# Minibinder design against dynein axonemal light chain 1

Target, dynein axonemal light chain 1: MALKEALSRWEKKTGEKASEAKEIKLYGQIPPIEKLDPSLSTLTNCEKLSLSTNCIEKMTNFNGLKNLKILSLGRNNIKSFSGLEPIGDTLVELWISYNLIEKLSGVNYLRNLKVLYMSNNLVKDWGKECFSWRLDGESL

Starting binder: MRKRRITVFFPADAEGPTDGNVVMIVFDEDGAPTLPENPDADDPNFPKLEPENYRPEVVEVEV

Folding the sequences together gives this model.
């Protein structure tokens, strides 16, 4: 399903305009959302967006989300942080567990980020990508 | 190259954080962070984050 259709269904269910809403929950859509089409860019007032439990692979069209603080993308098919650069000055929390991310490249563009939840991804090499860890057992 | 302190959360029964057991990173400069609230707590498909099952550790990373 395209995001535009999911947003239309959300508007009918809630009675709110998506372009005016501060919080939009689109988790677990049936059929699942597969594409973040340009309708995503119309969510200019959205501060909290949940797109978890869908089939999203490409993160794109975030350029209009100028107020977004909290983004949930858990349980999708995302392979990297590419595409989040437009929200890097405002995003505070990114919940992106159960995806296919192998590398942390791009996370440094999220300059206001305070929380990154990304359990159950494919990162093998935290110290070589963007972070060095003390992983030798001396950490307590 | 800059170094920064972050807090990582991992299973409370583990000896320490590893590449495979870290669940969350908190970019908190003021010390003892708490496990943040799950924005999808009402989604039945997400596992519940029980605070007692995880512990924090401050680690130094390059950014």
């Amino acid at each position: 399903m395209a995001l535009k259709e999911a947003l239309s269904r959300w508007e009918k269910k809630t009675g709110e305009k998506a372009s005016e809403a501060k919080e939009i929950k689109l988790y677990g859509q049936i059929p699942p959302i597969e594409k973040l089409d340009p309708s995503l860019s119309t969510l200019t007032n959205c501060e909290k967006l949940s797109l978890s439990t869908n089939c999203i692979e490409k993160m794109t069209n975030f350029n209009g989300l100028k107020n977004l603080k909290i983004l949930s993308l858990g349980r999708n098919n995302i392979k990297s942080f590419s595409g989040l650069e437009p929200i890097g000055d405002t995003l505070v929390e990114l919940w992106i567990s159960y995806n296919l991310i192998e590398k942390l490249s791009g996370v440094n563009y999220l300059r206001n980020l305070k929380v990154l939840y990304m359990s159950n991804n494919l990162v093998k090499d935290w110290g070589k990508e963007c972070f060095s860890w003390r992983l030798d057992g001396e950490s307590l | 190259m800059r170094k920064r302190r972050i807090t990582v959360f991992f299973p409370a029964d583990a000896e320490g954080p590893t590449d495979g057991n870290v669940v969350m990173i908190v970019f908190d400069e003021d010390g003892a962070p708490t496990l943040p609230e799950n924005p999808d707590a009402d989604d039945p498909n997400f596992p519940k984050l029980e605070p007692e099952n995880y512990r924090p550790e401050v680690v130094e990373v390059e950014v």

All structures and binding effects here are model predictions, and experiments might show otherwise.

Step 1. K3→R + E37→P left predicted affinity about the same. The edits lay in the binder's first strand and a loop, and the model could not place the binder reliably with or without them. The starting design remained the current lead.

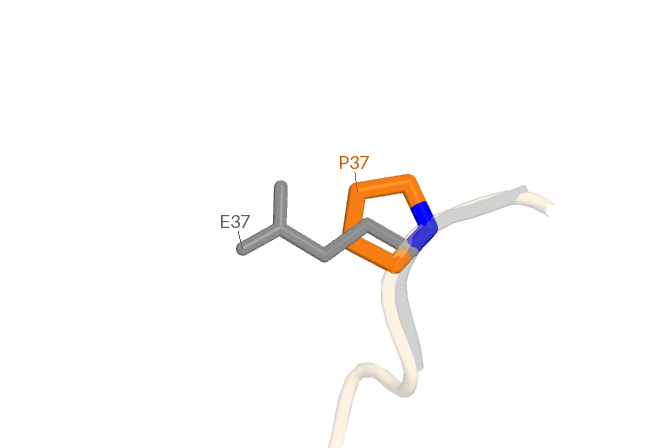
E37→P, with no target residue close enough to draw; close-ups show the old side chain in gray, the new one in orange and target residues in blue. Throughout, dashed lines are the polar contacts of just the one model drawn; the text goes by what most predictions agree on, which may be fewer bonds.

Step 2. K3→R + F46→L scored far above the starting design in predicted binding and became the current lead. The binder now had a defined position, with loop residue L46 against target G74 and Y98, while R3 made no consistent contact. This favors leucine as the explanation, although neither edit was made alone.

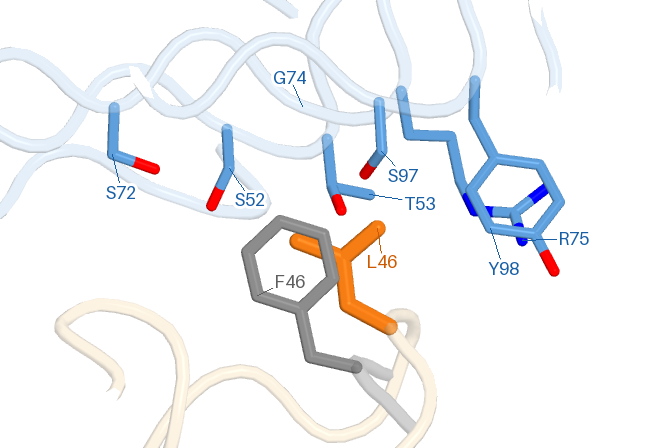
F46→L beside target G74, R75 and Y98.

Step 3. With D19→P + V26→F, predicted affinity was far higher, and both edits were kept. Loop residue D19 had hydrogen-bonded to the backbone of target G127; proline instead rested against target D125 and W126 and made a backbone hydrogen bond to W126. In the second strand, V26 had only grazed target K114 and V115, whereas phenylalanine settled against V115. Binder I6, V22 and I25 also gained contacts with target W126, M118 and L116, respectively, suggesting a closer hydrophobic fit overall.

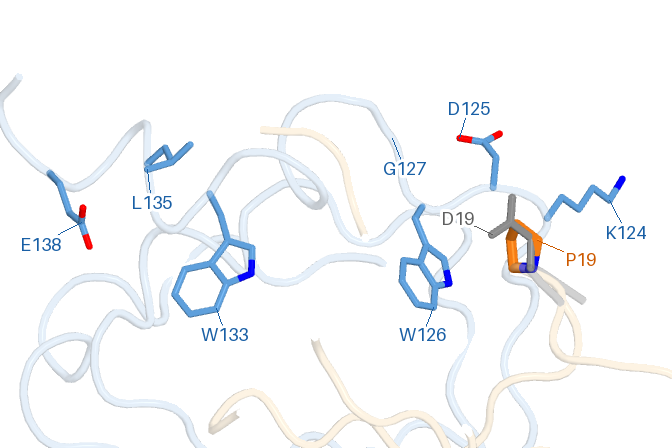
D19→P near target D125, W126 and G127.

Step 4. E37→P alone was predicted to diminish binding sharply and was dropped. Both residues merely brushed target E93 and W95, but elsewhere binder I6 and V22 lost their new contacts, and V23 lost its backbone hydrogen bond to target M118. A second proline directly after binder P36 may have constrained the loop enough to shift the binder.

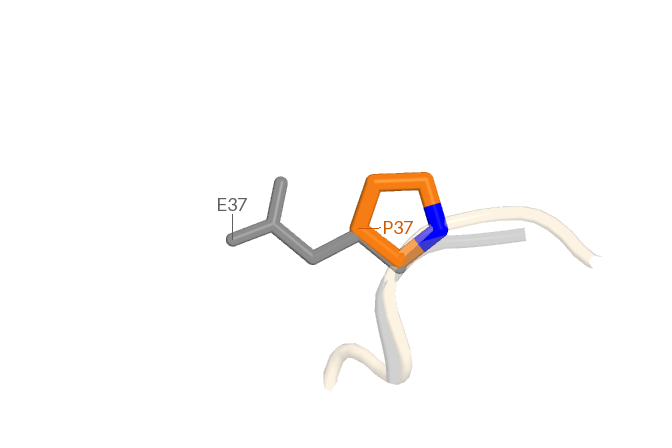
E37→P, with no target residue near enough to be shown.

Step 5. L46→F + E62→D scored far below the current lead in predicted binding. Phenylalanine kept the contact with target G74 but exchanged Y98 for S52, and binder M24 lost target W95. In the third strand, E62 had only skimmed the target, while D62 gained a backbone hydrogen bond to target S132 and a salt bridge to R134. These gains did not rescue the pair, which again hinted that leucine suited position 46, without isolating it.

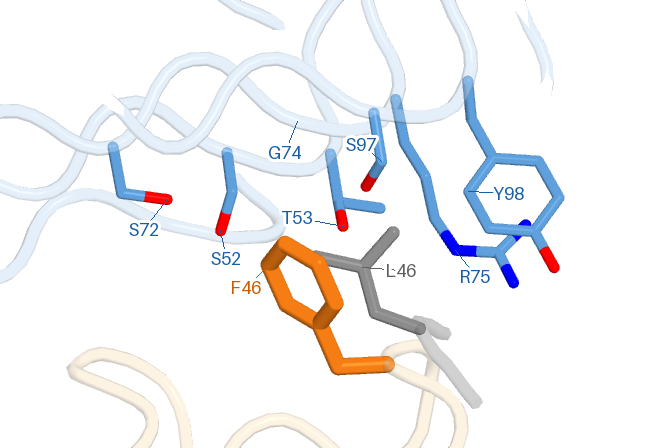
L46→F among target S52, G74 and Y98.

Step 6. E50→R made no real difference to predicted affinity and was not kept. Neither side chain held a contact with the target, which probably explains why this loop position tolerated a charge reversal.

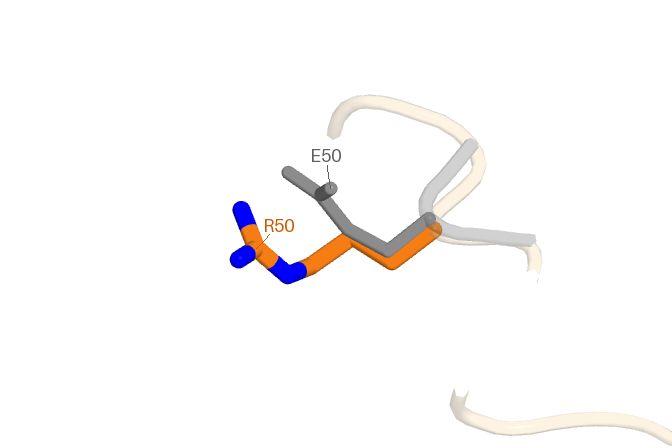
E50→R, with no target residue within drawing range.

Step 7. F9→L was predicted to boost binding and gave a new current lead. Neither residue at this first-strand position engaged the target consistently. However, binder V22 and V59 gained contact with target W133, and V61 with W126, while L49 lost target W95. The smaller side chain may have helped indirectly, by changing how the binder's strands sat against the tryptophans.

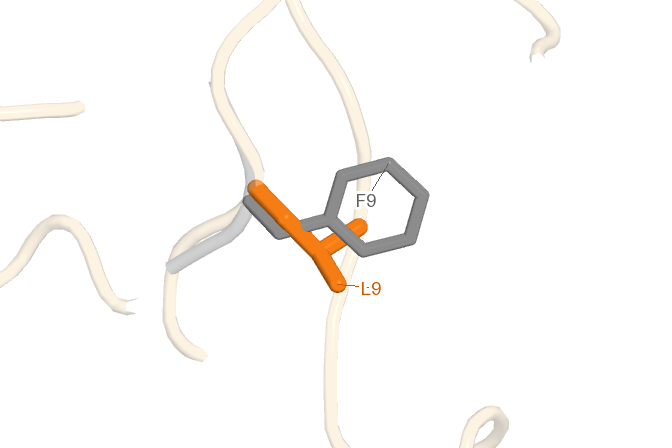
F9→L, with no target residue nearby to draw.

Step 8. Predicted affinity was lower with R5→I, so arginine stayed. This first-strand position also had no lasting target contact before or after. Binder F27, V61 and E62 lost their packing with target L116, W126 and S132, respectively, though the contacts do not reveal why.

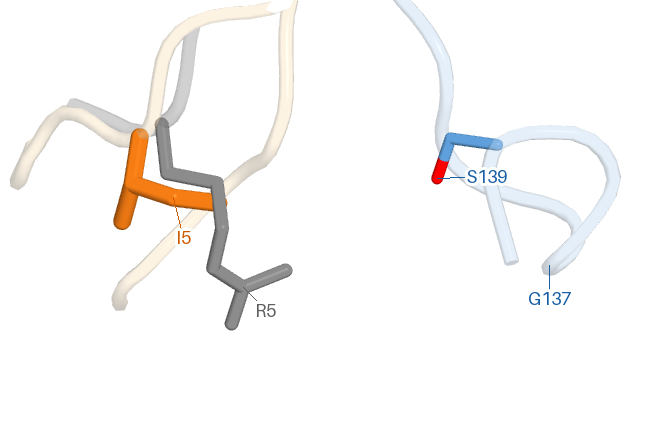
R5→I with target G137 and S139.

Step 9. E62→Q scored level with the current lead and was set aside. Glutamine gave up the packing against target S132 but preserved the backbone hydrogen bond to it. The backbone therefore seemed to matter more here than the charge.

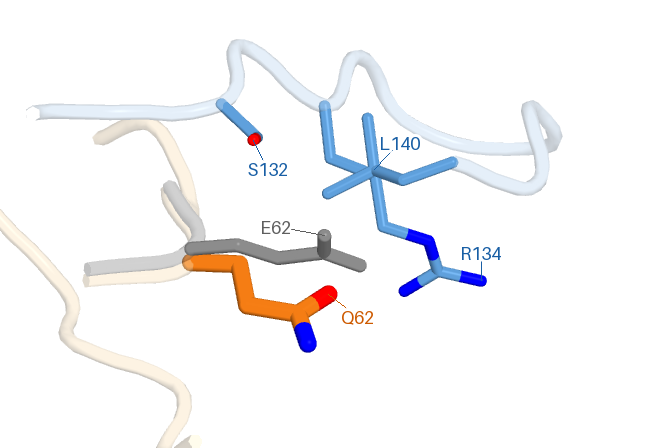
E62→Q near target S132 and R134.

Step 10. F26→M + V61→I gave lower predicted affinity and was discarded. Flexible methionine only grazed target K114 and V115, where the phenylalanine ring had sat against V115. In the third strand, isoleucine traded valine's contacts with target W126 and F131 for W133. Binder F27 also lost target L116 and F131, so hydrophobic packing appeared to loosen, with either edit possibly responsible.

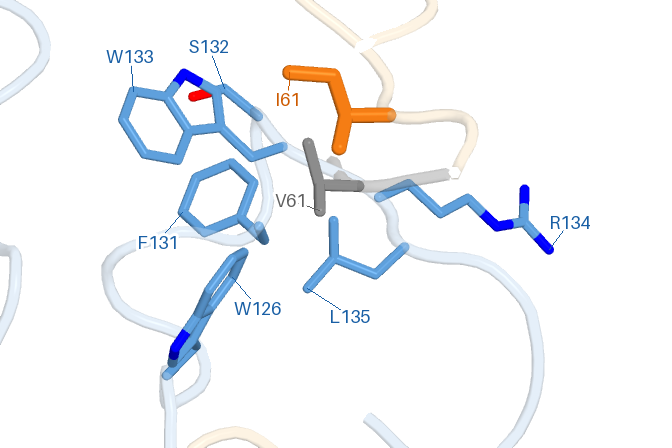
V61→I beside target W126, F131 and W133.

Step 11. P19→E + P39→A left predicted binding essentially unchanged, and the current lead stood. Glutamate retained proline's contacts with target D125, W126 and W133 and added hydrogen bonds to the backbones of both tryptophans. In another loop, A39 kept target W95 but lost I70, and binder V61 lost target W126. Gains and losses may have cancelled out.

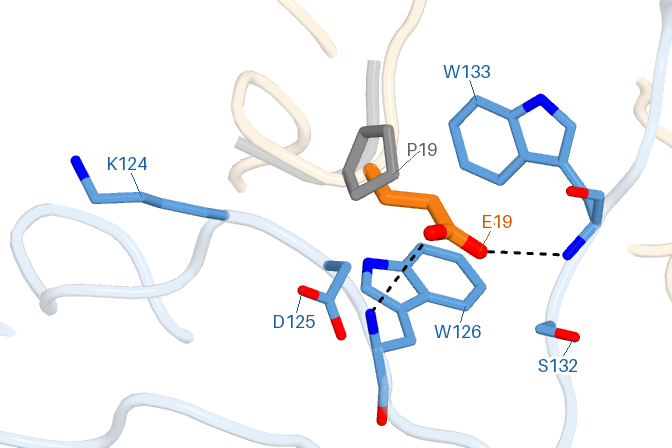
P19→E against target D125, W126 and W133.

Step 12. I25→K + D40→Q was predicted to diminish binding severely, and the model could no longer place the binder with confidence. Second-strand I25 had made a backbone hydrogen bond to target L116 and nestled among L116, M118 and W126. Loop residue D40 had hydrogen-bonded to target S72. Burying a lysine charge in that hydrophobic patch was the likelier cause, though the edits were not separated. Both were dropped.

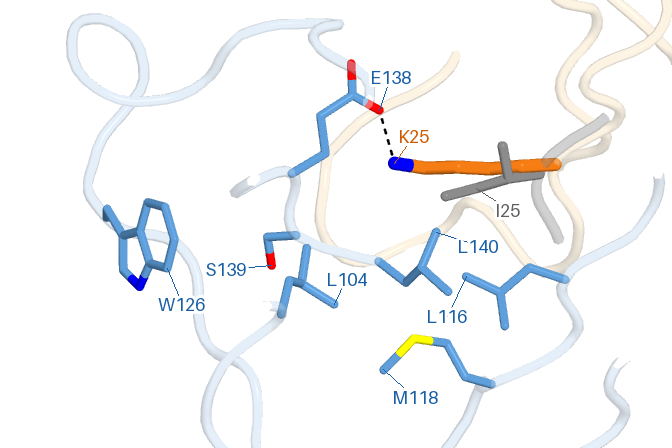
I25→K among target L116, M118 and W126.

Step 13. V59→S + V63→T scored below the current lead in predicted binding. V59 in the third strand had lain against target W133, and terminal V63 against target F131. Their polar replacements made only glancing contact, consistent with these aromatic rings preferring nonpolar partners.

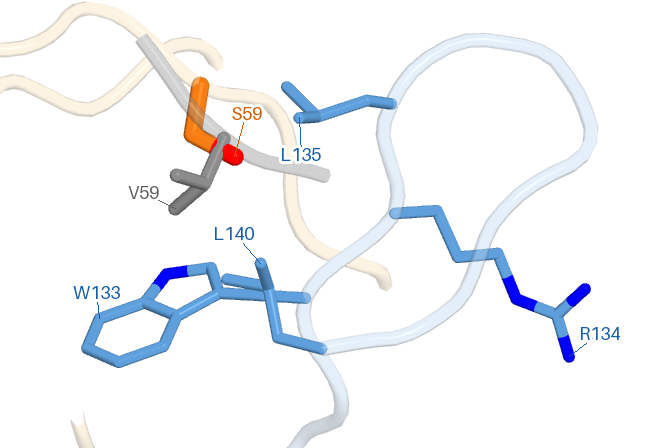
V59→S near target W133, R134 and L135.

Step 14. Predicted affinity held about steady with N38→D + V61→I, and neither edit was kept. Loop residue 38 stayed against target W95, while I61 lost target F131 and only brushed W126. Binder D40 gained hydrogen bonds to target S50 and S52, perhaps compensating. That isoleucine was tolerated here cast more suspicion on F26→M in step 10.

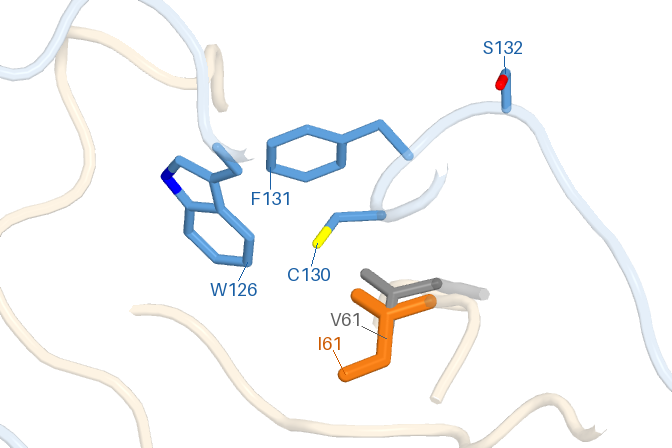
V61→I near target W126 and F131.

Step 15. Reverting F26→V made predicted affinity far lower, so phenylalanine stayed. Valine lost the contact with target V115 and only skimmed K114, and neighboring binder F27 again lost target L116. This single edit showed that F26 mattered in its own right, probably because its large ring reached V115 and steadied the adjacent contacts.

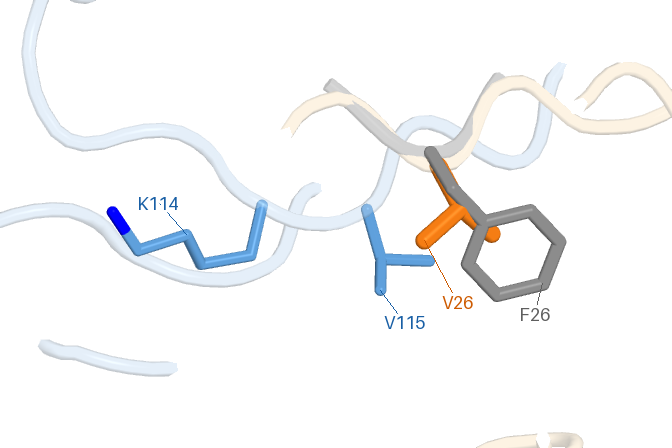
F26→V beside target K114 and V115.

Step 16. F27→K was predicted to diminish binding and was rejected. Just past the second strand, phenylalanine had rested against target L113, K114, L116 and F131. Lysine kept the contact and backbone hydrogen bond with K114, reached target W133, and hydrogen-bonded to the backbones of target R111 and R134. Those additions apparently could not replace the ring's hydrophobic fit, and binder P19 also lost its backbone bond to target W126.

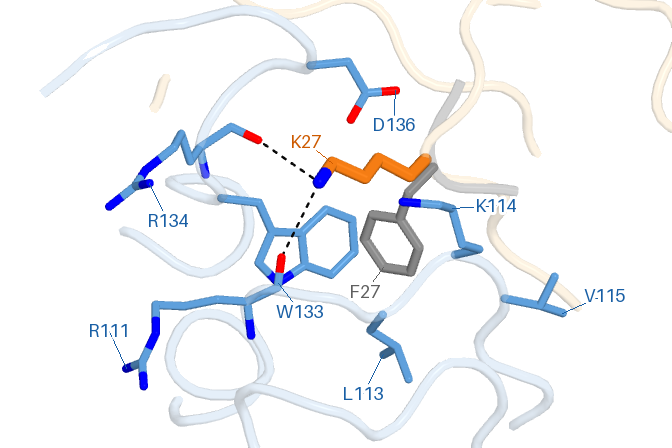
F27→K among target R111, L113, K114, W133 and R134.

Step 17. With L46→G, predicted affinity was lower, and leucine was retained. Glycine lost the contact with target G74 and only brushed R75, while binder N45 lost target T53. Binder D40 gained hydrogen bonds to target S50 and S52, but removing the side chain probably left the loop less well anchored.

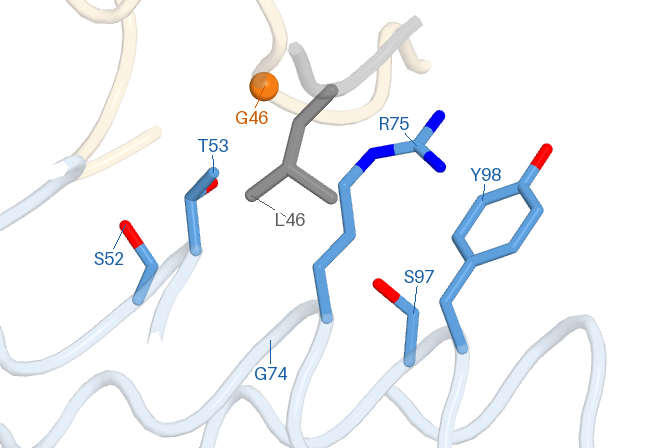
L46→G near target T53, G74 and R75.

The best design came from step 7 and carried K3→R + F9→L + D19→P + V26→F + F46→L. Its predicted affinity was far higher than that of the start, and its interface was modelled with confidence.

Final binder: MRRRRITVLFPADAEGPTPGNVVMIFFDEDGAPTLPENPDADDPNLPKLEPENYRPEVVEVEV

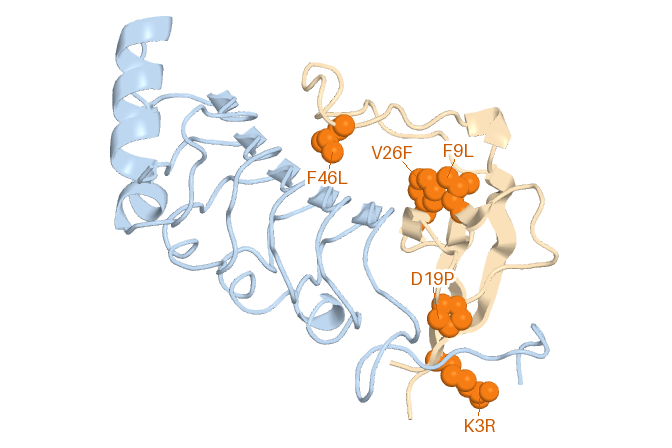
The final complex, with the target in pale blue, the binder in pale orange and side chains that differ from the start as orange spheres.

The predictions favored a binder that paired its backbone with the target and covered the adjacent hydrophobic surface. Binder V23, I25 and F27 made backbone hydrogen bonds along target K114 to S119, while E60 and E62 paired with target R134 and S132. The favored side chains were phenylalanine at binder 26 for target V115, another at 27 for target L113, L116 and F131, and a nonpolar residue at 25 for target L116, M118 and W126. Binder P19, V22 and the valines at 59, 61 and 63 covered target W126, F131 and W133.

On the other side of the site, binder M24 and P39 lay against target W95, and D40, D42 and D43 supplied polar contacts to target S72, K25, S52 and T53. At binder 46, beside target G74, leucine fared better than glycine or the designs carrying phenylalanine. Leucine was also preferred at binder 9, apparently indirectly.

The predictions argued against proline at binder 37, isoleucine at 5, a smaller residue at 26 and lysine at 27. Paired edits also cautioned against a charge at 25 and polar residues at 59 and 63. Arginine at 50 and glutamine at 62 were tolerated, but extra hydrogen bonds brought no net predicted gain where hydrophobic contacts were lost.